Substitutions in a Three-Helix Minibinder Against a FlgO Domain-Containing Protein

Target, a FlgO domain-containing protein from a Gammaproteobacteria bacterium: MKMRFLLPVLATGFILAGCESNAIKEPTYADAKNNQFIPTNREAADVLVAQLGNRVTAPNTLIIASLVNVDKLEESSTLGRIVAEQVSAGFTKHGFRMQELKLRSNIYVQNNGGEFLLTREVEELAEAHRAPAVVVGSYATSREFVYINLKVIHPKSNVVLAVHDYALPLDSNNRRMLRN
Starting binder, a 93-residue minibinder: SDDDEDDKKKEKYLKILQKLLKIYEKMKKEGKLSDENKELKKQVEESEKKFLEGKKNGDPSILEVMEYIMNVFFWVIVEGSKAKRYEKKKKKQ

Folding the sequences together gives this model.
């Protein structure tokens, strides 16, 4: 009756809910419980690309790093890597060339004064690849939800070019991703 | 309510937030915060407002704490990295 129509509408519904100007609002717990893990992460790139407009266009290269866990701001987990991979797939669908910052390296360091700084590796990779922007993010978890914060940053000026916040329900599958 | 786990996690997040706000206030005193990143500043101010309203209504939610942490974290990183680059330029002169 509506299953084949509802499935595309549900995936498109995130786009419609994000685009509906009369009801545009930040995600809430109630909204988050209906978010599907993979489509929502991939569609996050749609939101970011729309904000970038003509300032950063395909086929430019973007650097993307694993998301940082706010429990340990210098570390990530399997979830942080998987979200970054899904967001990267979304940018690739838009025609961007994605360079993933590999390994366990955190993109942030804490100096002797306690300040957090972007690592020089991020800027060096952006220069080497002539990437006009870097995609970074963090996540935090509660018992039932993970909240995700994404930024697109110009690597030399550190001006933020795009932002997107959203939440996903935790289930047994993605909760296991938090352990690594 | 099975809020014991979330209460413990919120207490942990509040400690993280206190650390970040201490760094933020130090950077503010040192003149290391700029108005160039208006979108980040807006996000920090909005999450701060939600956090403070939550405190007035009894207790901020774990989500309000998490949002504030993440926005302050990115702001201190971005502004700290800019300040570091400015100091590097001065040394070259």
């Amino acid at each position: 009756m509506k299953m084949r129509f509802l499935l595309p509408v549900l995936a498109t519904g995130f786009i419609l809910a994000g685009c509906e100007s009369n009801a545009i609002k930040e995600p809430t717990y109630a909204d988050a419980k209906n978010n599907q893990f993979i489509p929502t992460n991939r569609e996050a790139a749609d939101v970011l690309v729309a904000q970038l407009g003509n300032r950063v266009t395909a086929p430019n290269t973007l650097i993307i790093a694993s998301l940082v866990n706010v429990d340990k701001l210098e570390e990530s987990s399997t979830l942080g890597r998987i979200v970054a991979e899904q967001v990267s797939a979304g940018f690739t669908k838009h025609g961007f060339r994605m360079q993933e910052l590999k390994l366990r390296s955190n993109i942030y360091v804490q100096n002797n004064g306690g300040e957090f700084l972007l690592t020089r590796e991020v800027e060096e990779l952006a220069e080497a690849h002539r990437a006009p922007a870097v995609v970074v993010g963090s996540y935090a978890t509660s018992r039932e939800f993970v909240y995700i914060n994404l930024k697109v940053i110009h690597p030399k000026s550190n001006v933020v070019l795009a932002v997107h916040d959203y939440a996903l329900p935790l289930d047994s599958n993605n909760r296991r991703m938090l352990r690594n | 309510s099975d809020d014991d786990e979330d209460d413990k996690k919120k207490e942990k997040y509040l400690k993280i937030l206190q650390k970040l706000l201490k760094i933020y206030e130090k950077m503010k005193k040192e003149g290391k915060l700029s108005d160039e990143n208006k979108e980040l500043k807006k996000q920090v101010e909005e999450s701060e407002k939600k956090f403070l309203e939550g405190k007035k209504n009894g207790d901020p939610s774990i989500l309000e704490v998490m949002e504030y942490i993440m926005n302050v974290f990115f702001w201190v990183i971005v502004e700290g990295s800019k300040a570091k680059r400015y100091e590097k330029k001065k040394k070259k002169q």

The structures and the binding outcomes described here are all computed from models of the complex; none has been measured.

The site on the target is mostly β-strand. Its strands offer apolar side chains (V136, V160, V163, with L118 and F116 nearby) interspersed with polar and charged ones (N149, K151, N158, D165). Loops at the margins add I24, P27, D71 and R143. The binder is a bundle of three helices. At the start of helix 1, D2 and D6 face target R143 and K9 pairs with target D71. Helix 2 brings L40 and Q43 to target K151, V160 and V163. Helix 3 supplies most of the contacts, with M70, F74 and I77 over the strands and S81 and R85 further along.

Every substitution below is in the binder. Each step is compared with the parent sequence, meaning the best design up to that point, and a change is carried forward only if it replaces that parent.

1. S81Y, in helix 3, leaves predicted binding greatly reduced, and the parent sequence stays as it was. S81 is a small residue whose side chain hydrogen-bonds to the backbone of target L118. With tyrosine there, the model no longer settles on a reliable arrangement of the two chains, so no new contacts can be read. The likely problem is size: a bulky aromatic ring replaces a very small side chain at a close contact.

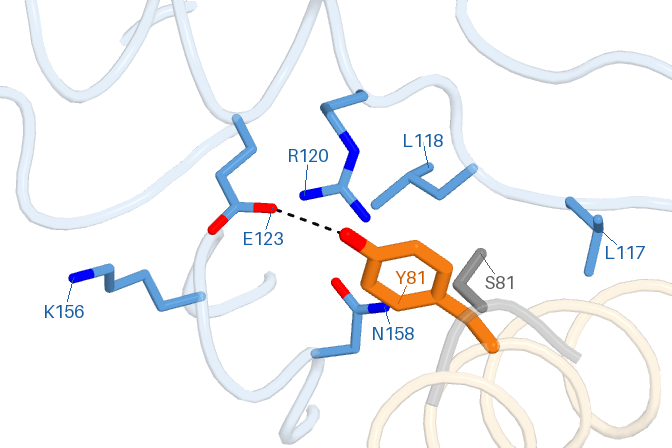
S81Y in close-up, with the old side chain in gray, the new one in orange and target residues including L117, L118 and N158 in blue. Only one of the repeated predictions is pictured each time, with dashes for its possible hydrogen bonds; the text counts only contacts that most of the models share.

2. K9N/Q43H/M66S/S81V changes all three helices at once. Predicted binding is again greatly reduced, and none of the four is kept. In the parent sequence, K9 forms a salt bridge with target D71, Q43 hydrogen-bonds to target K151 and D165, M66 covers target A140 and T141, and S81 holds the backbone of L118. The modeled complex loses its definition, so the contacts cannot say which change matters most. Asparagine has no charge to offer D71 and valine's side chain cannot hydrogen-bond, so either could contribute.

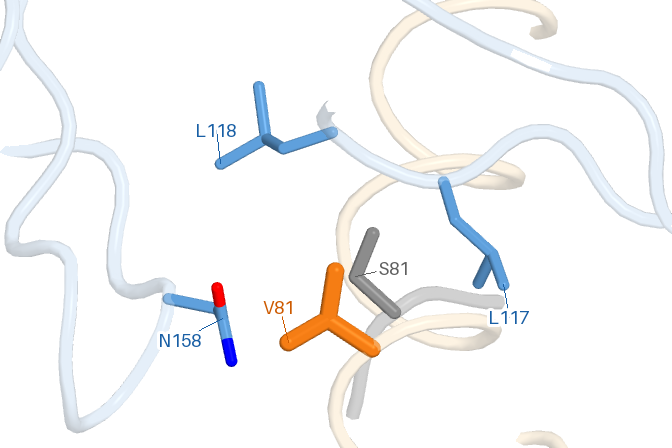
S81V in close-up, with target residues L117, L118 and N158.

3. L40N, in helix 2, comes out with reduced predicted binding, and L40 is retained. The leucine lies against target K151 and V160. Asparagine still touches V160 and gains a hydrogen bond to K151, but elsewhere I23 loses target F116 and M70 loses target S138. A plausible reading is that a polar amide is a poorer partner for V160 than an apolar side chain, and that the new hydrogen bond does not make up for it.

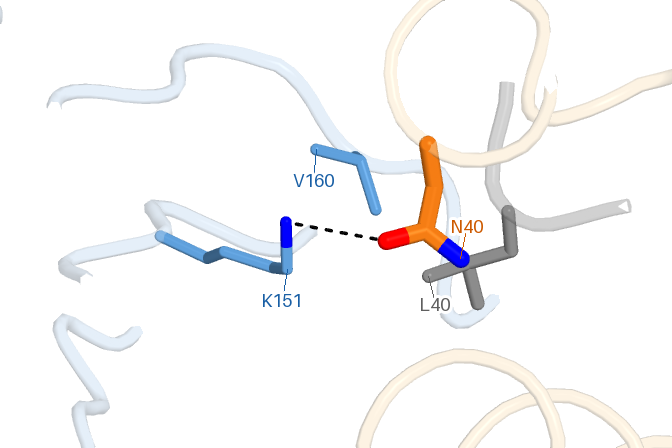
L40N in close-up, with target residues K151 and V160.

4. R85Q, near the end of helix 3, leaves predicted binding essentially unchanged, so the parent sequence keeps its arginine. R85 hydrogen-bonds to target N158 and to the backbone of target K156, and glutamine makes both of the same bonds. This suggests that hydrogen-bonding ability, which the two side chains share, counts for more here than the positive charge.

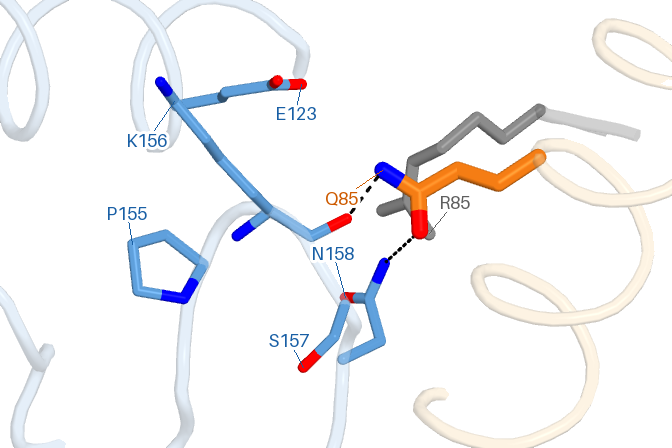
R85Q in close-up, with target residues E123, P155, K156, S157 and N158.

5. F74W, in the middle of helix 3, gives improved predicted binding and becomes the new parent sequence. F74 rests on target V136, G137, S138, N149 and K151. Tryptophan keeps most of this apolar contact, reaches I153, and hydrogen-bonds to S138 and N149. Some contacts elsewhere are lost, among them Q43's hydrogen bond to target D165. The gain probably reflects a larger aromatic surface that, unlike phenylalanine, can also hydrogen-bond.

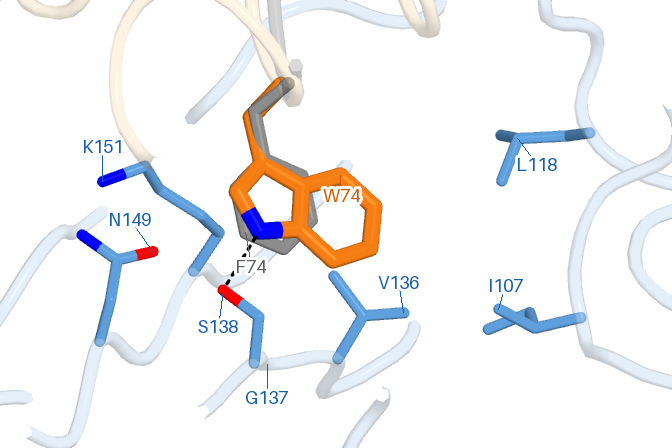
F74W in close-up, with target residues including V136, G137, S138, N149 and K151.

6. E39L, in helix 2, also improves predicted binding, and the parent sequence now carries L39 alongside W74. The glutamate has only marginal contact with target V163, whereas the leucine sits firmly against it. Q43 regains its hydrogen bond to target D165, while W74 gives up the one to N149. The simplest inference is that an apolar side chain suits this valine better than a charged one.

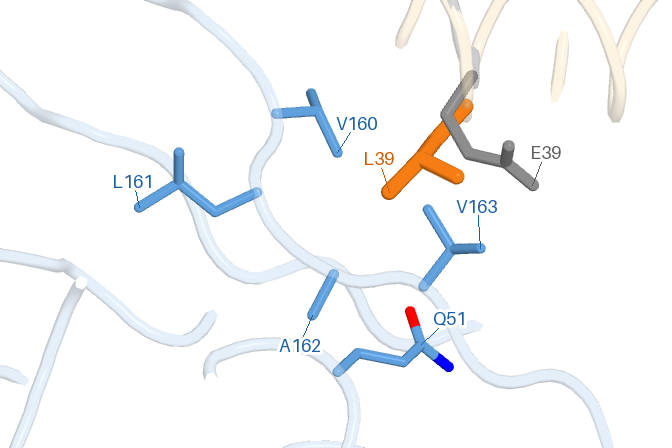
E39L in close-up, with target residues Q51, V160, L161, A162 and V163.

7. For I77V, in helix 3, predicted binding is about the same, and isoleucine stays in the parent sequence. I77 touches target Y108, F116 and L118. The shorter valine holds F116 and L118 but lets go of Y108, while W74 picks up target V68. Both side chains are apolar and branched, which may be why the model hardly separates them.

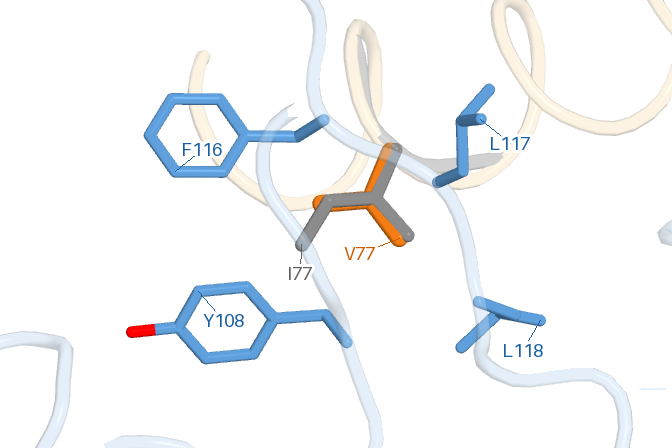
I77V in close-up, with target residues Y108, F116, L117 and L118.

8. Y24V/E67F/V78I/G80Q, one change in helix 1 and three in helix 3, brings improved predicted binding, and all four enter the parent sequence. Position 24 has no steady target contact before or after. E67 has none in this parent either, but F67 meets target P27, Y147, D165, Y166 and A167. I78 makes fuller contact than valine with I153, N158 and V160, and Q80 reaches E115 and hydrogen-bonds to the backbone of F116. Against this, K32 loses its salt bridge with E115. F67 adds the most new contact, with an aromatic ring among largely apolar and aromatic neighbors, but the four changes came together and their shares cannot be separated.

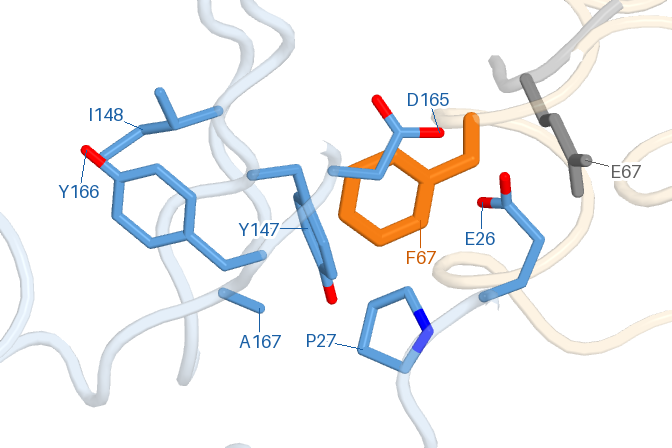
E67F in close-up, with target residues E26, P27, Y147, I148, D165, Y166 and A167.

9. N37L/Q43N/E46R/K88D leaves predicted binding greatly reduced, and the parent sequence is untouched. N37, in the loop before helix 2, hydrogen-bonds to the backbone of target N158 and V160. Q43 bonds to K151 and D165, E46 touches I24, and K88 sits near the like-charged R120. After the change, none of the four positions keeps a steady contact with the target. Leucine cannot replace the hydrogen bonds of N37's side chain, which may be part of the cause, though no single change is isolated.

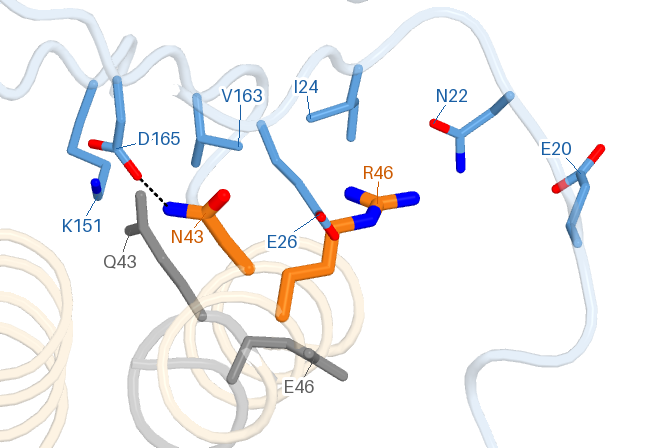
Q43N and E46R in close-up, with target residues including I24, E26, K151, V163 and D165.

10. L63I, early in helix 3, makes no real difference to predicted binding, and L63 remains. The leucine lies against target T28, Y29 and Y147, and its backbone hydrogen-bonds to Y29. Isoleucine does all of this and adds P27, while neighboring S61 loses Y29. The two side chains are equally apolar and similar in size, which fits the even result.

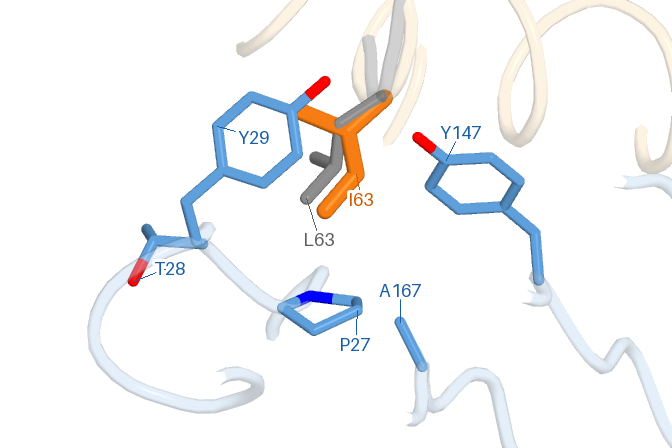
L63I in close-up, with target residues P27, T28, Y29, Y147 and A167.

11. S61P, in the loop just before helix 3, likewise leaves predicted binding unchanged, and the serine is kept. Its one target contact is with Y29, and proline makes the same one. Serine's hydroxyl forms no hydrogen bond to the target here, so little seems to be lost without it.

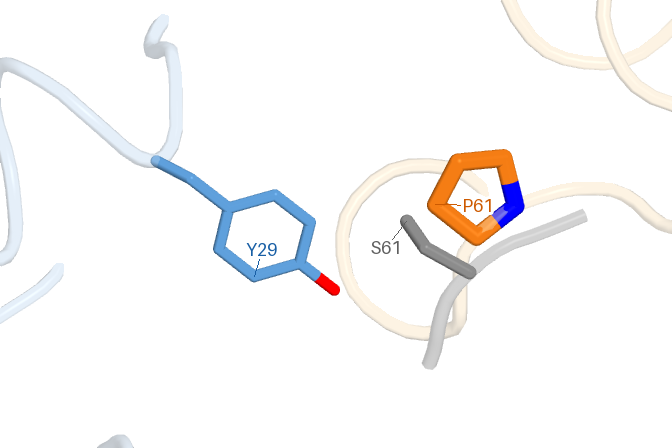
S61P in close-up, with target residue Y29.

12. K82A, in helix 3, has a predicted binding level with the parent sequence, which keeps K82. The lysine hydrogen-bonds to the backbone of target S157 and lies along N158; alanine only grazes both. R85 gains a hydrogen bond to N158 and F73 gains F116, while E36, E46 and S47 each lose a contact. Those gains may offset the loss, though the contacts alone do not prove it.

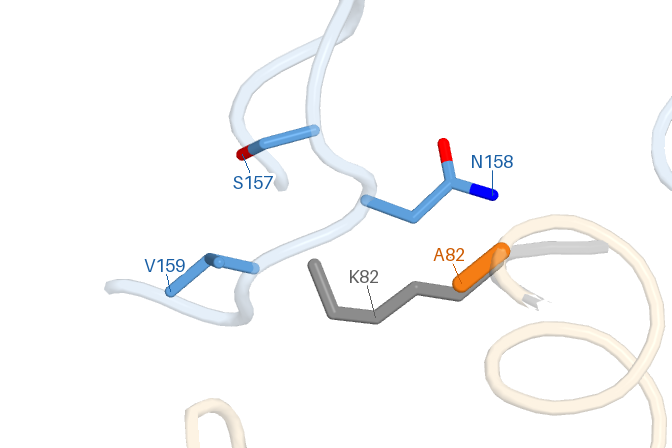
K82A in close-up, with target residues S157, N158 and V159.

13. E36F/Q43M/L63E/Q80K sees predicted binding greatly reduced, and all four are dropped. In the parent sequence, E36 touches target V159, Q43 bonds to K151 and D165, L63 lies against T28, Y29 and Y147, and Q80 bonds to the backbone of F116. The model finds no dependable placement for the changed binder. One suspect is L63E, which puts a charge where apolar leucine and isoleucine are both accepted, but the combination hides each change's share.

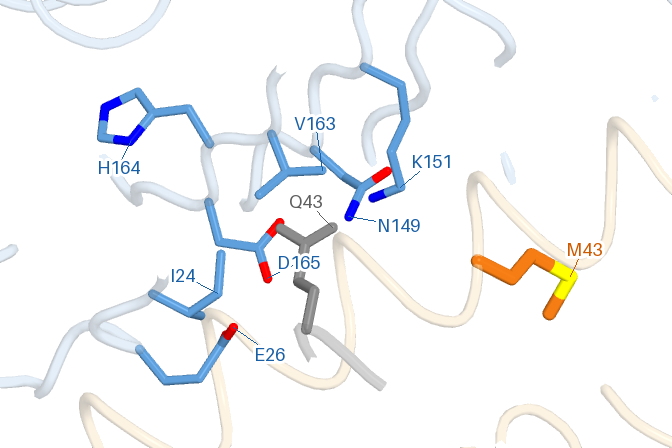
Q43M in close-up, laid onto the pose of the earlier design, with target residues including I24, K151, V163 and D165.

14. Q43H, tried alone in helix 2, leaves predicted binding about where it was, and glutamine stays. Histidine keeps target V163 and the hydrogen bond to D165 but loses I24 and the bond to K151. The polar link to D165 may be enough to hold the position steady.

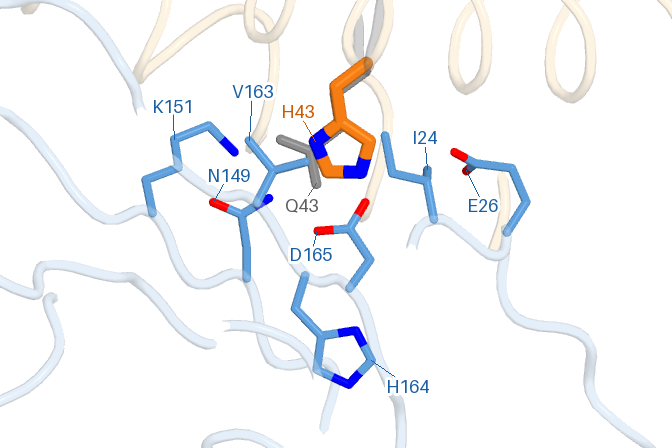
Q43H in close-up, with target residues including I24, K151, V163 and D165.

15. E36F/M70L/Q80W/K84H gives reduced predicted binding, and the parent sequence stands. F36 still touches target V159, and L70 keeps all of M70's contacts and adds A140. W80 trades E115 and the backbone hydrogen bond at F116 for V109 and Q110, and H84 loses K84's salt bridge with E115 and its contact with L117. The binder also shifts on the target. Losing the lysine's charge opposite E115 is a reasonable partial explanation, but the changes are not separated.

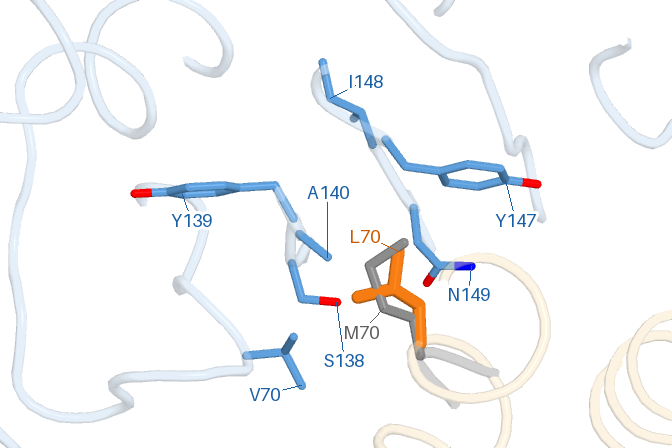
M70L in close-up, with target residues V70, S138, Y139, A140, Y147, I148 and N149.

The best design overall is the parent sequence set at step 8, which carries Y24V, E39L, E67F, F74W, V78I and G80Q. Its predicted binding is far better than that of the starting binder.

Final binder: SDDDEDDKKKEKYLKILQKLLKIVEKMKKEGKLSDENKLLKKQVEESEKKFLEGKKNGDPSILEVMFYIMNVFWWVIIEQSKAKRYEKKKKKQ

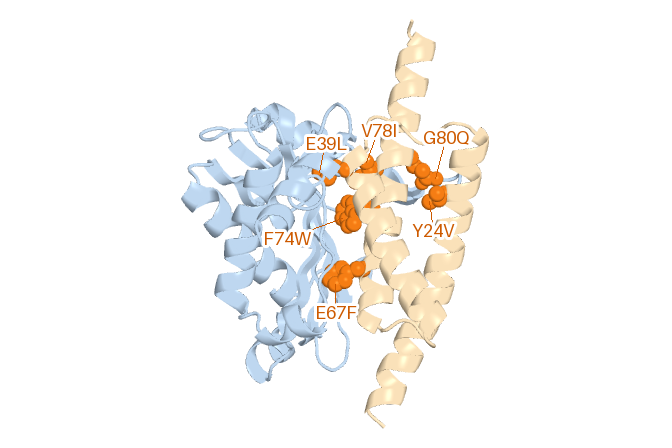
The whole final complex, with the target in pale blue, the binder in pale orange and the side chains that differ from the start as orange spheres.

What this target wants, as far as the predictions go, is a binder whose third helix covers the strands with apolar and aromatic side chains that can also meet the polar groups between them. Position 74 favors tryptophan over phenylalanine, the clearest single lesson in that helix. Phenylalanine at 67 and isoleucine at 78 belong to a favorable set, but their separate worth is untested. In helix 2, the predictions favor leucine at 39, beside V163, and at 40, beside V160 and K151.

Some positions are forgiving. Position 63 accepts leucine or isoleucine, 77 accepts isoleucine or valine, and 43 accepts glutamine or histidine. Proline at 61, alanine at 82 and, in the starting background, glutamine at 85 also cost nothing noticeable.

The clearest thing to avoid is bulk at position 81, where small serine bonds to the backbone of L118. It also seems prudent to keep N37's hydrogen bonds to the target backbone, the K9 and K84 charges opposite D71 and E115, and an uncharged side chain at 63. Those cautions rest on combined changes, so they are expectations to test one at a time.